Engineer: The target is a ribosomal RNA adenine methylase transferase from Bacillaceae, possibly one domain of it. Where does our 66-residue minibinder sit?

Target: MDRKLFLQTFLHSPTQVGSVVPSSSFMVREITDLVAKSNPATVVEFGAGTGVITRELDNYCQENQAKLLTFEKDDKLRDYLKEQFPHLPIFSDALYLPKVLDEQGLTQVDCIVCGLPFTLFPQELREQLFDIIYSTLSEDGALVMYQFSWHMRKALKQRFGSVELNFIPLNIPPAFVYYCKK

Starting binder: MRPEEMTNEQLLLEILDLARRVGGNGEIRRQVIAAAEELARQNPDIIELRLTPDKITIEFLSALAR

The two are predicted to dock like this:
């Protein structure tokens, strides 16, 4: 295969001087853009945390008549999320996604947004989660996984037919947002 | 520091820093290309690299053959 490196540069007008954007908003915007690119009917969020990304996903899903299912394993964070998003179904363990989908009358998901710290997980758990993610994604579905290192590139390339990395240096810490398709 | 001595993360940051400064400057443009070529050399699975002022987008050759 004759590989050709394509370098494309999009130069915009200078960013307005004095505008302050929280560093997390660059990553969140990228995640939201990638979710919209998938045009999903059903979105699953793994590792909602304090709900920074959850809020933007909820806004997107409400505006676009899409369904959002959110997972957070920490009991205290899940209680906080239920308070902030009383209308959202919030579940605990990502490993239960197939069971949760069945209970919701669903068999597939069009987009999974994953903030779980895979680099900290033992290999067996990583494999289980990847198996669940891959099997529950629809044929045209996408995984949006955000991490803070280059480390997950190899594992994702071994499991998905298409892997794209969006490196966002203005995030603190710099963000690695993977977009993966079957 | 020379591109050959940089980690992937350092190359990514260098490429973006240079790209923001290129402004039609041919020498800086050549430095962007040199850093991008070194990143591609160190990572032969890269098949496309795209730059904007805010991010680098990289497409990888998947190990999963159809």
């Amino acid at each position: 295969m004759d590989r050709k490196l394509f370098l494309q540069t999009f130069l915009h007008s200078p960013t307005q001087v004095g505008s302050v954007v929280p560093s997390s908003s660059f990553m969140v915007r990228e995640i939201t853009d990638l979710v919209a690119k998938s045009n999903p009917a059903t979105v699953v969020e793994f590792g909602a945390g304090t709900g920074v990304i959850t809020r933007e996903l909820d806004n997107y899903c409400q505006e676009n008549q899409a369904k959002l299912l959110t997972f957070e394993k920490d009991d205290k964070l899940r209680d906080y999320l239920k308070e902030q998003f009383p209308h959202l179904p919030i579940f605990s363990d990502a490993l239960y996604l197939p069971k949760v989908l069945d209970e919701q009358g669903l068999t597939q998901v069009d987009c999974i947004v994953c903030g779980l710290p895979f680099t900290l997980f033992p290999q067996e758990l990583r494999e289980q989660l990847f198996d669940i993610i891959y099997s529950t994604l629809s044929e045209d579905g996408a995984l949006v996984m955000y991490q803070f290192s280059w480390h997950m590139r190899k594992a994702l390339k071994q499991r998905f037919g298409s892997v794209e990395l969006n490196f966002i240096p203005l995030n603190i810490p710099p963000a690695f947002v993977y977009y993966c398709k079957k | 520091m020379r591109p050959e001595e940089m980690t992937n993360e350092q190359l990514l940051l260098e490429i973006l820093d240079l790209a923001r400064r290129v402004g039609g400057n041919g020498e800086i443009r050549r430095q962007v290309i040199a850093a991008a070529e070194e990143l591609a050399r160190q990572n032969p699975d890269i098949i496309e690299l795209r730059l904007t002022p805010d991010k680098i987008t990289i497409e990888f050759l998947s190990a999963l053959a159809r």

Analyst: Its two strands pair with the target's backbone, the first along Phe6 to Gln8, the second along Val163 to Phe167. Its first helix covers target Trp150 and Phe167. All these complexes are modeled, and every binding outcome is a prediction rather than a measurement.

Engineer: Each mutant swaps residues in the best binder so far, the incumbent. How does p.Ala63Asp fare against the start?

Analyst: It is predicted to fare better and becomes the incumbent. This loop position keeps its backbone hydrogen bond to target Lys157 and now also rests against Lys157 and neighboring Gln158. An acid plausibly suits the lysine's positive charge.

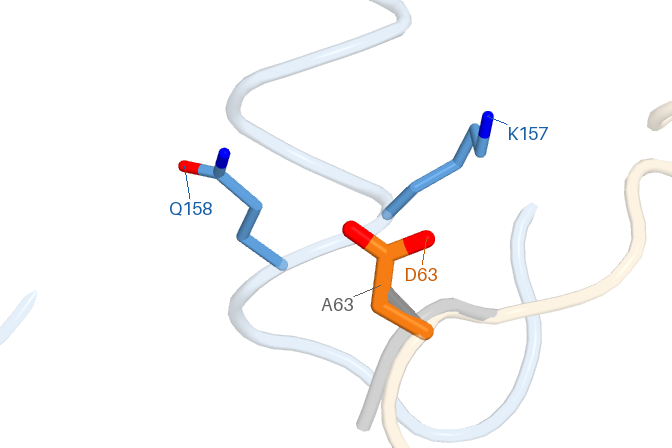
The p.Ala63Asp swap beside target Lys157 and Gln158, with the old side chain gray, the new one orange and target residues blue. Only one of the repeated predictions is pictured each time, with dashes for its possible hydrogen bonds; the discussion ignores those that don't recur across predictions.

Engineer: Does p.Ile47Met make the binder less sticky?

Analyst: No, it is predicted to be about equally sticky, so Ile47 stays. This first-strand position trades contact with target Arg3 for contact with target Met1 and a backbone bond to Lys4, apparently an even exchange.

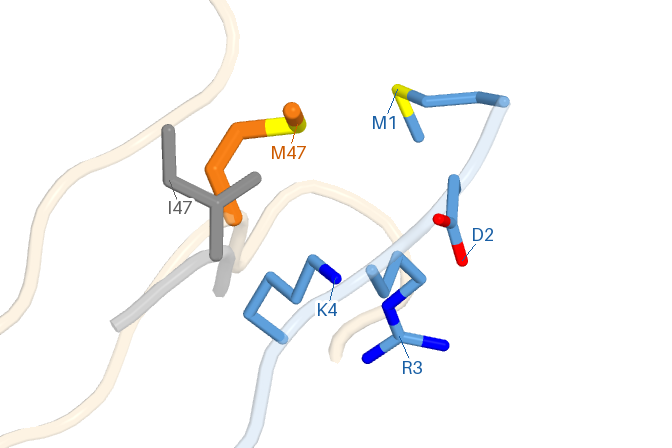
The p.Ile47Met swap with target Met1 through Lys4.

Engineer: Is p.Asn8Tyr+p.Leu49Trp an improvement?

Analyst: No, it is a large predicted step backward. In the incumbent, helical Asn8 touches target Trp150, and strand residue Leu49 pairs with target Phe6. The mutant cannot be placed reliably. Bulky rings may crowd the interface, but neither swap can be blamed alone.

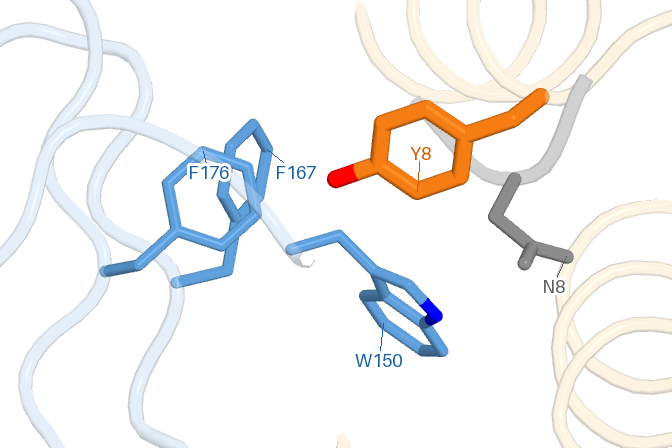
The p.Asn8Tyr swap overlaid on the earlier pose, with target Trp150, Phe167 and Phe176.

Engineer: Is the effect of p.Ile46Gln on affinity positive, negative or null?

Analyst: Strongly negative, by prediction. Binder Ile46, in the loop before the first strand, hydrogen-bonds to target Arg3, while the mutant has no dependable binding arrangement. That bond involves backbone and does not explain the loss; perhaps the hydrophobic side chain steadies the loop.

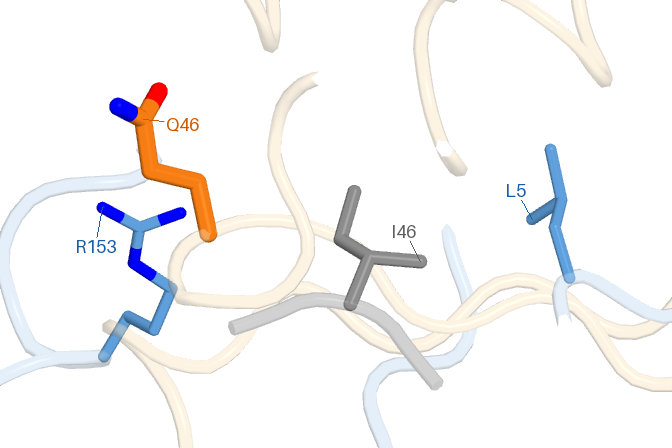
The p.Ile46Gln swap overlaid on the earlier pose, with target Leu5 and Arg153.

Engineer: How does p.Leu64Gln fare?

Analyst: About equally in the predictions, so the incumbent stands. Binder Leu64, in the terminal loop, lies against target Gln158, Arg159 and Phe160. Glutamine keeps the Phe160 contact and hydrogen-bonds to the Gln158 backbone, which may offset the reduced packing.

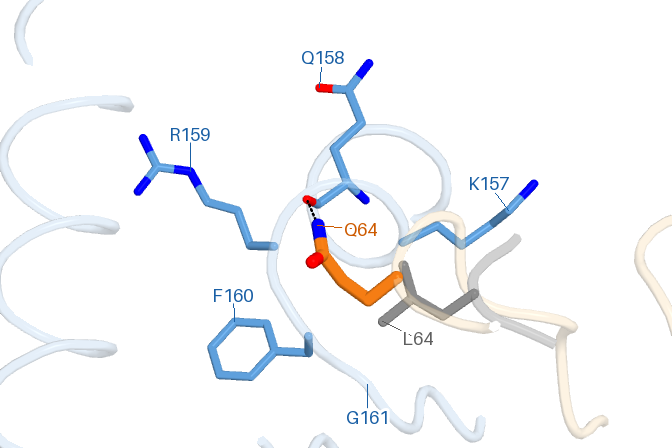
The p.Leu64Gln swap with target Lys157 through Gly161.

Engineer: Is the binder less sticky with p.Leu16Ile?

Analyst: No, it is predicted to be stickier, and the swap carries forward. On the first helix, leucine touches target Phe167 and Pro169, whereas isoleucine touches only Pro169. The contacts do not explain the gain.

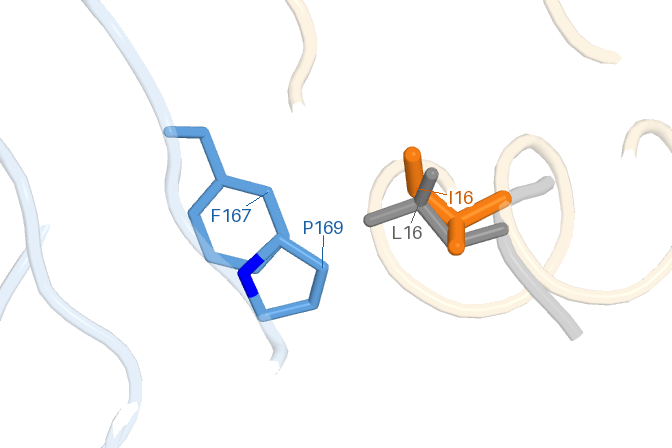
The p.Leu16Ile swap with target Phe167 and Pro169.

Engineer: Does p.Leu64Asp improve on the incumbent?

Analyst: No, it is a predicted step backward. Leucine's contacts with target Gln158 through Phe160 disappear, and binder Ser62 loses its hydrogen bonds to the backbone of target Lys157 and Phe160. A short, charged side chain seems unable to hold this loop against the surface.

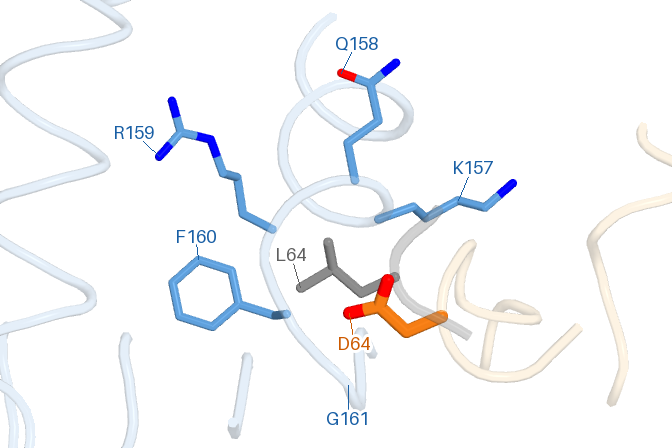
The p.Leu64Asp swap with target Lys157 through Gly161.

Engineer: Which way does p.Arg20Tyr move affinity?

Analyst: The computed effect is negative, so Arg20 stays. Both side chains reach from the first helix to target Leu170, but binder Leu12 loses contact with target Phe176. The rigid ring may shift how the helix sits.

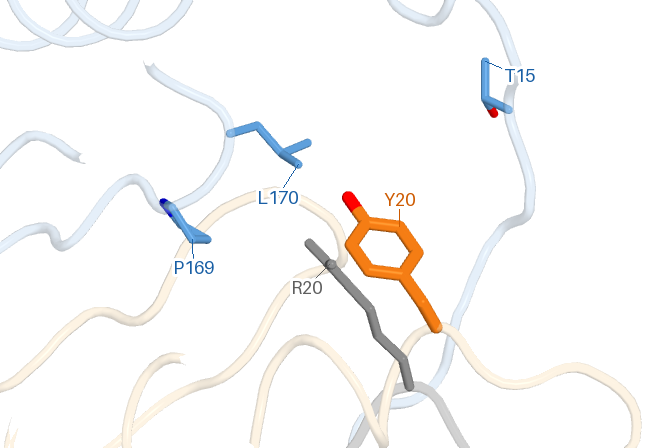
The p.Arg20Tyr swap with target Thr15, Pro169 and Leu170.

Engineer: How does p.Ile33Val compare with the incumbent?

Analyst: It is predicted to fare about equally and is not kept. Shortening this second-helix residue removes its contact with target Leu7. Meanwhile, binder Val22 and Leu61 pick up target Leu11 and Met1 respectively, possibly compensating.

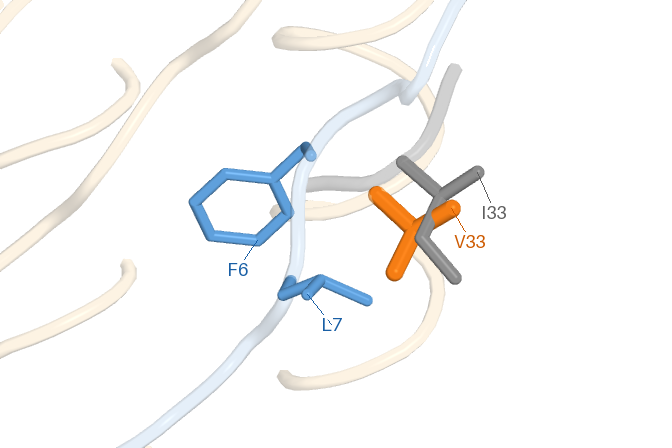
The p.Ile33Val swap with target Phe6 and Leu7.

Engineer: Does p.Thr52Ile reduce stickiness?

Analyst: Yes, the modeled binder is less sticky, so Thr52 stays. This first-strand threonine rests against target Phe10, which isoleucine only grazes. New contacts elsewhere, with target Leu170 and Met1, apparently do not compensate. Greater hydrophobicity does not guarantee a closer fit to an aromatic ring.

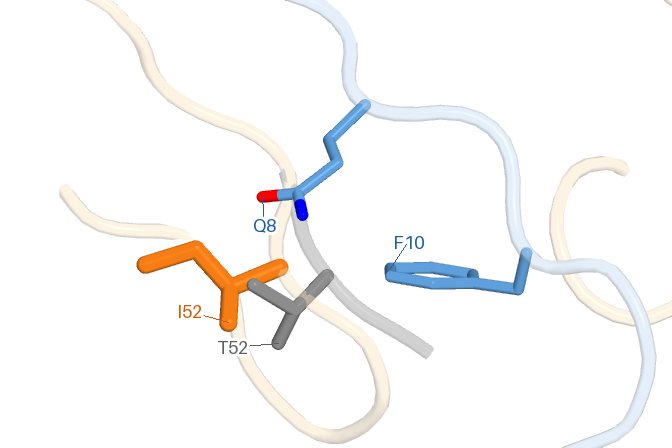
The p.Thr52Ile swap with target Gln8 and Phe10.

Engineer: Is p.Arg20Pro an improvement?

Analyst: No, it is predicted to be on par, and the incumbent stands. Proline gives up arginine's contact with target Leu170, suggesting that contact is dispensable and tyrosine's penalty has another source. Proline often disrupts helices, yet no net cost shows here.

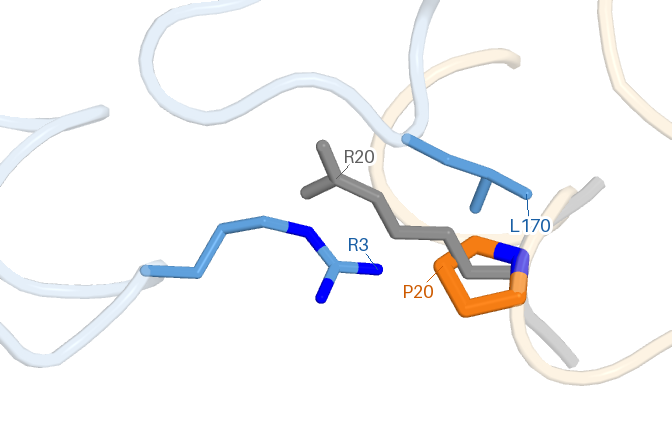
The p.Arg20Pro swap, with the old binder overlaid on the new pose, and target Arg3 and Leu170.

Engineer: What is the effect of p.Leu49Tyr+p.Ile56Glu on affinity?

Analyst: The predicted effect is strongly negative. Binder Leu49 pairs with target Phe6 and touches Leu7, while binder Ile56 pairs with and leans against target Phe167. With both strands altered, no trustworthy complex emerges. Burying a charge or adding bulk could be responsible, but the swaps are not separated.

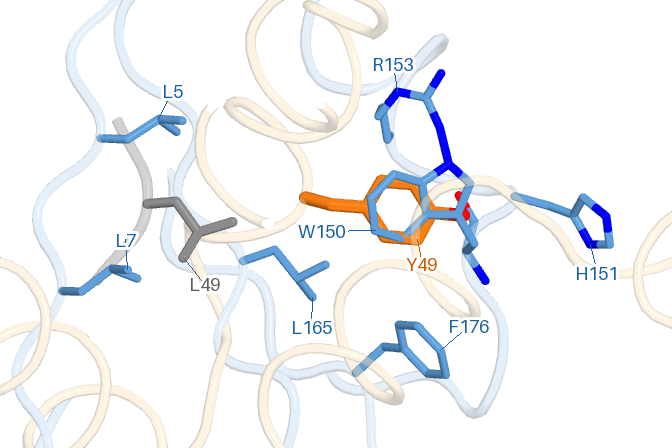
The p.Leu49Tyr swap overlaid on the earlier pose, with target residues including Leu5, Leu7, Trp150 and Leu165.

Engineer: How does p.Leu51Ile fare?

Analyst: Better, by prediction, making it the incumbent. Leucine offers a backbone bond to target Gln8. Isoleucine keeps that, adds one to target Phe10, and touches target Leu7 and Thr9. Binder Ile16, Val22 and Leu49 also gain contacts. Beta-branched residues favor strands, which may firm up the pairing here.

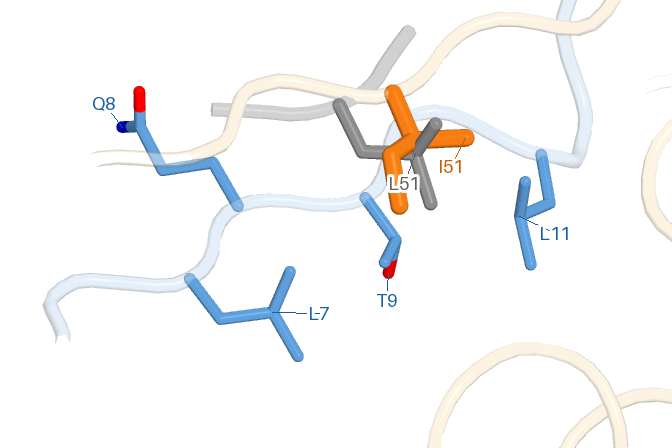
The p.Leu51Ile swap with target Leu7, Gln8, Thr9 and Leu11.

Engineer: Does p.Ile16Ala+p.Ala40Met leave the binder less sticky?

Analyst: No, it is predicted to be stickier, and both swaps carry forward. Binder Ala16 keeps target Pro169 but loses Phe167. On the second helix, Met40 trades alanine's contact with target Leu5 for packing and a backbone hydrogen bond with target Arg3. Elsewhere contacts shift both ways, with binder Glu9 gaining target Trp150 and binder Ile33 losing target Leu7. Neither swap earns the credit alone.

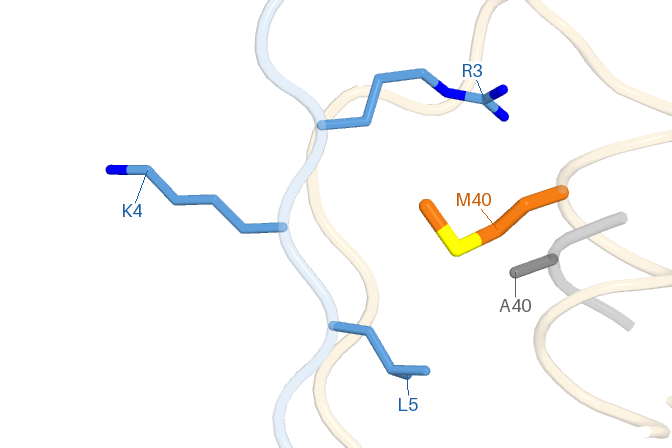
The p.Ala40Met swap with target Arg3, Lys4 and Leu5.

Engineer: Is p.Glu9Arg+p.Leu64Val an improvement?

Analyst: No, it is on par in the predictions, so neither is kept. First-helix Glu9 hydrogen-bonds to the backbone of target Trp150 and touches Phe176, whereas arginine only brushes the target. Binder Val64 retains just target Phe160, and binder Asp63 loses a salt bridge to target Lys157. The contacts do not explain why these losses are tolerated.

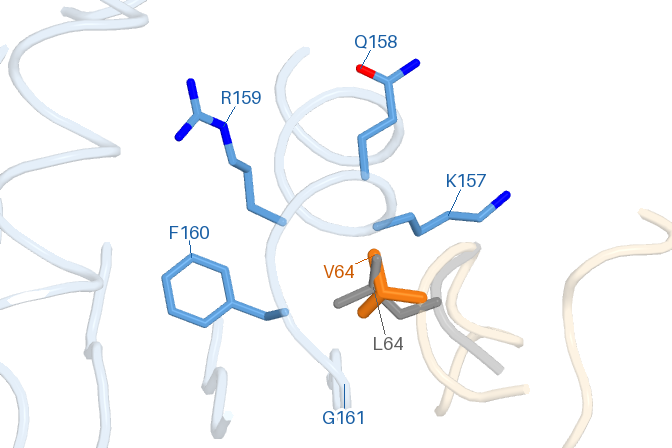
The p.Leu64Val swap with target Lys157 through Gly161.

Engineer: Is p.Met40Asp positive, negative or null for affinity?

Analyst: Strongly negative, as computed, so Met40 stays. Despite its opposite charge, aspartate hardly reaches target Arg3, losing methionine's packing and hydrogen bond. Binder Arg29 and Ala36 also lose target Leu7 and Leu5 respectively. A short acid probably sits poorly near this hydrophobic stretch, where alanine and methionine both fit.

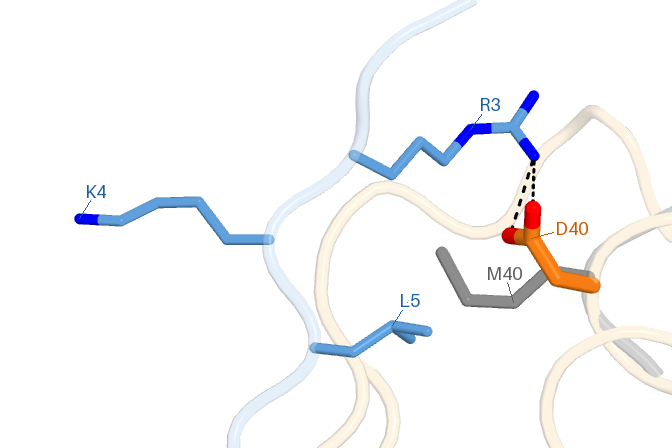
The p.Met40Asp swap with target Arg3, Lys4 and Leu5.

Engineer: Which design ranks best overall?

Analyst: Relative to the start, it is p.Leu16Ala+p.Ala40Met+p.Leu51Ile+p.Ala63Asp. Its predicted binding is far better, and its interface is modeled with confidence.

Final binder: MRPEEMTNEQLLLEIADLARRVGGNGEIRRQVIAAAEELMRQNPDIIELRITPDKITIEFLSDLAR

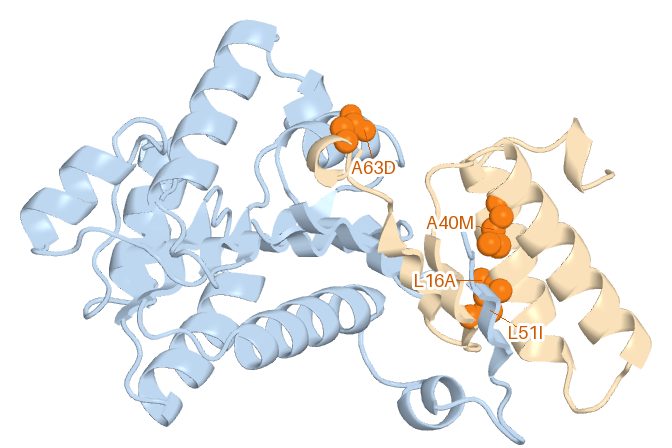
The final complex, with the target pale blue, the binder pale orange and side chains that differ from the start as orange spheres.

Engineer: What does this target want from a binder?

Analyst: The predictions favor two strands paired to the target's backbone and lined with hydrophobic side chains. Binder Leu49 and beta-branched Ile51 meet target Leu5 and Leu7, while binder Ile56, Ile58 and Phe60 cover target Trp150, Leu165 and Phe167.

Around that core, they favor a binder with isoleucine at 46, threonine at 52, an acid at 63 beside target Lys157, and an uncharged residue at 64 that reaches target Phe160. Small Ala16 and long, nonpolar Met40 are favored as a pair. They disfavor aspartate at binder positions 40 and 64, glutamine at 46, tyrosine at 20 and isoleucine at 52. Aromatics at 49 also look risky, although they appear only alongside Tyr8 or Glu56, which remain suspect too.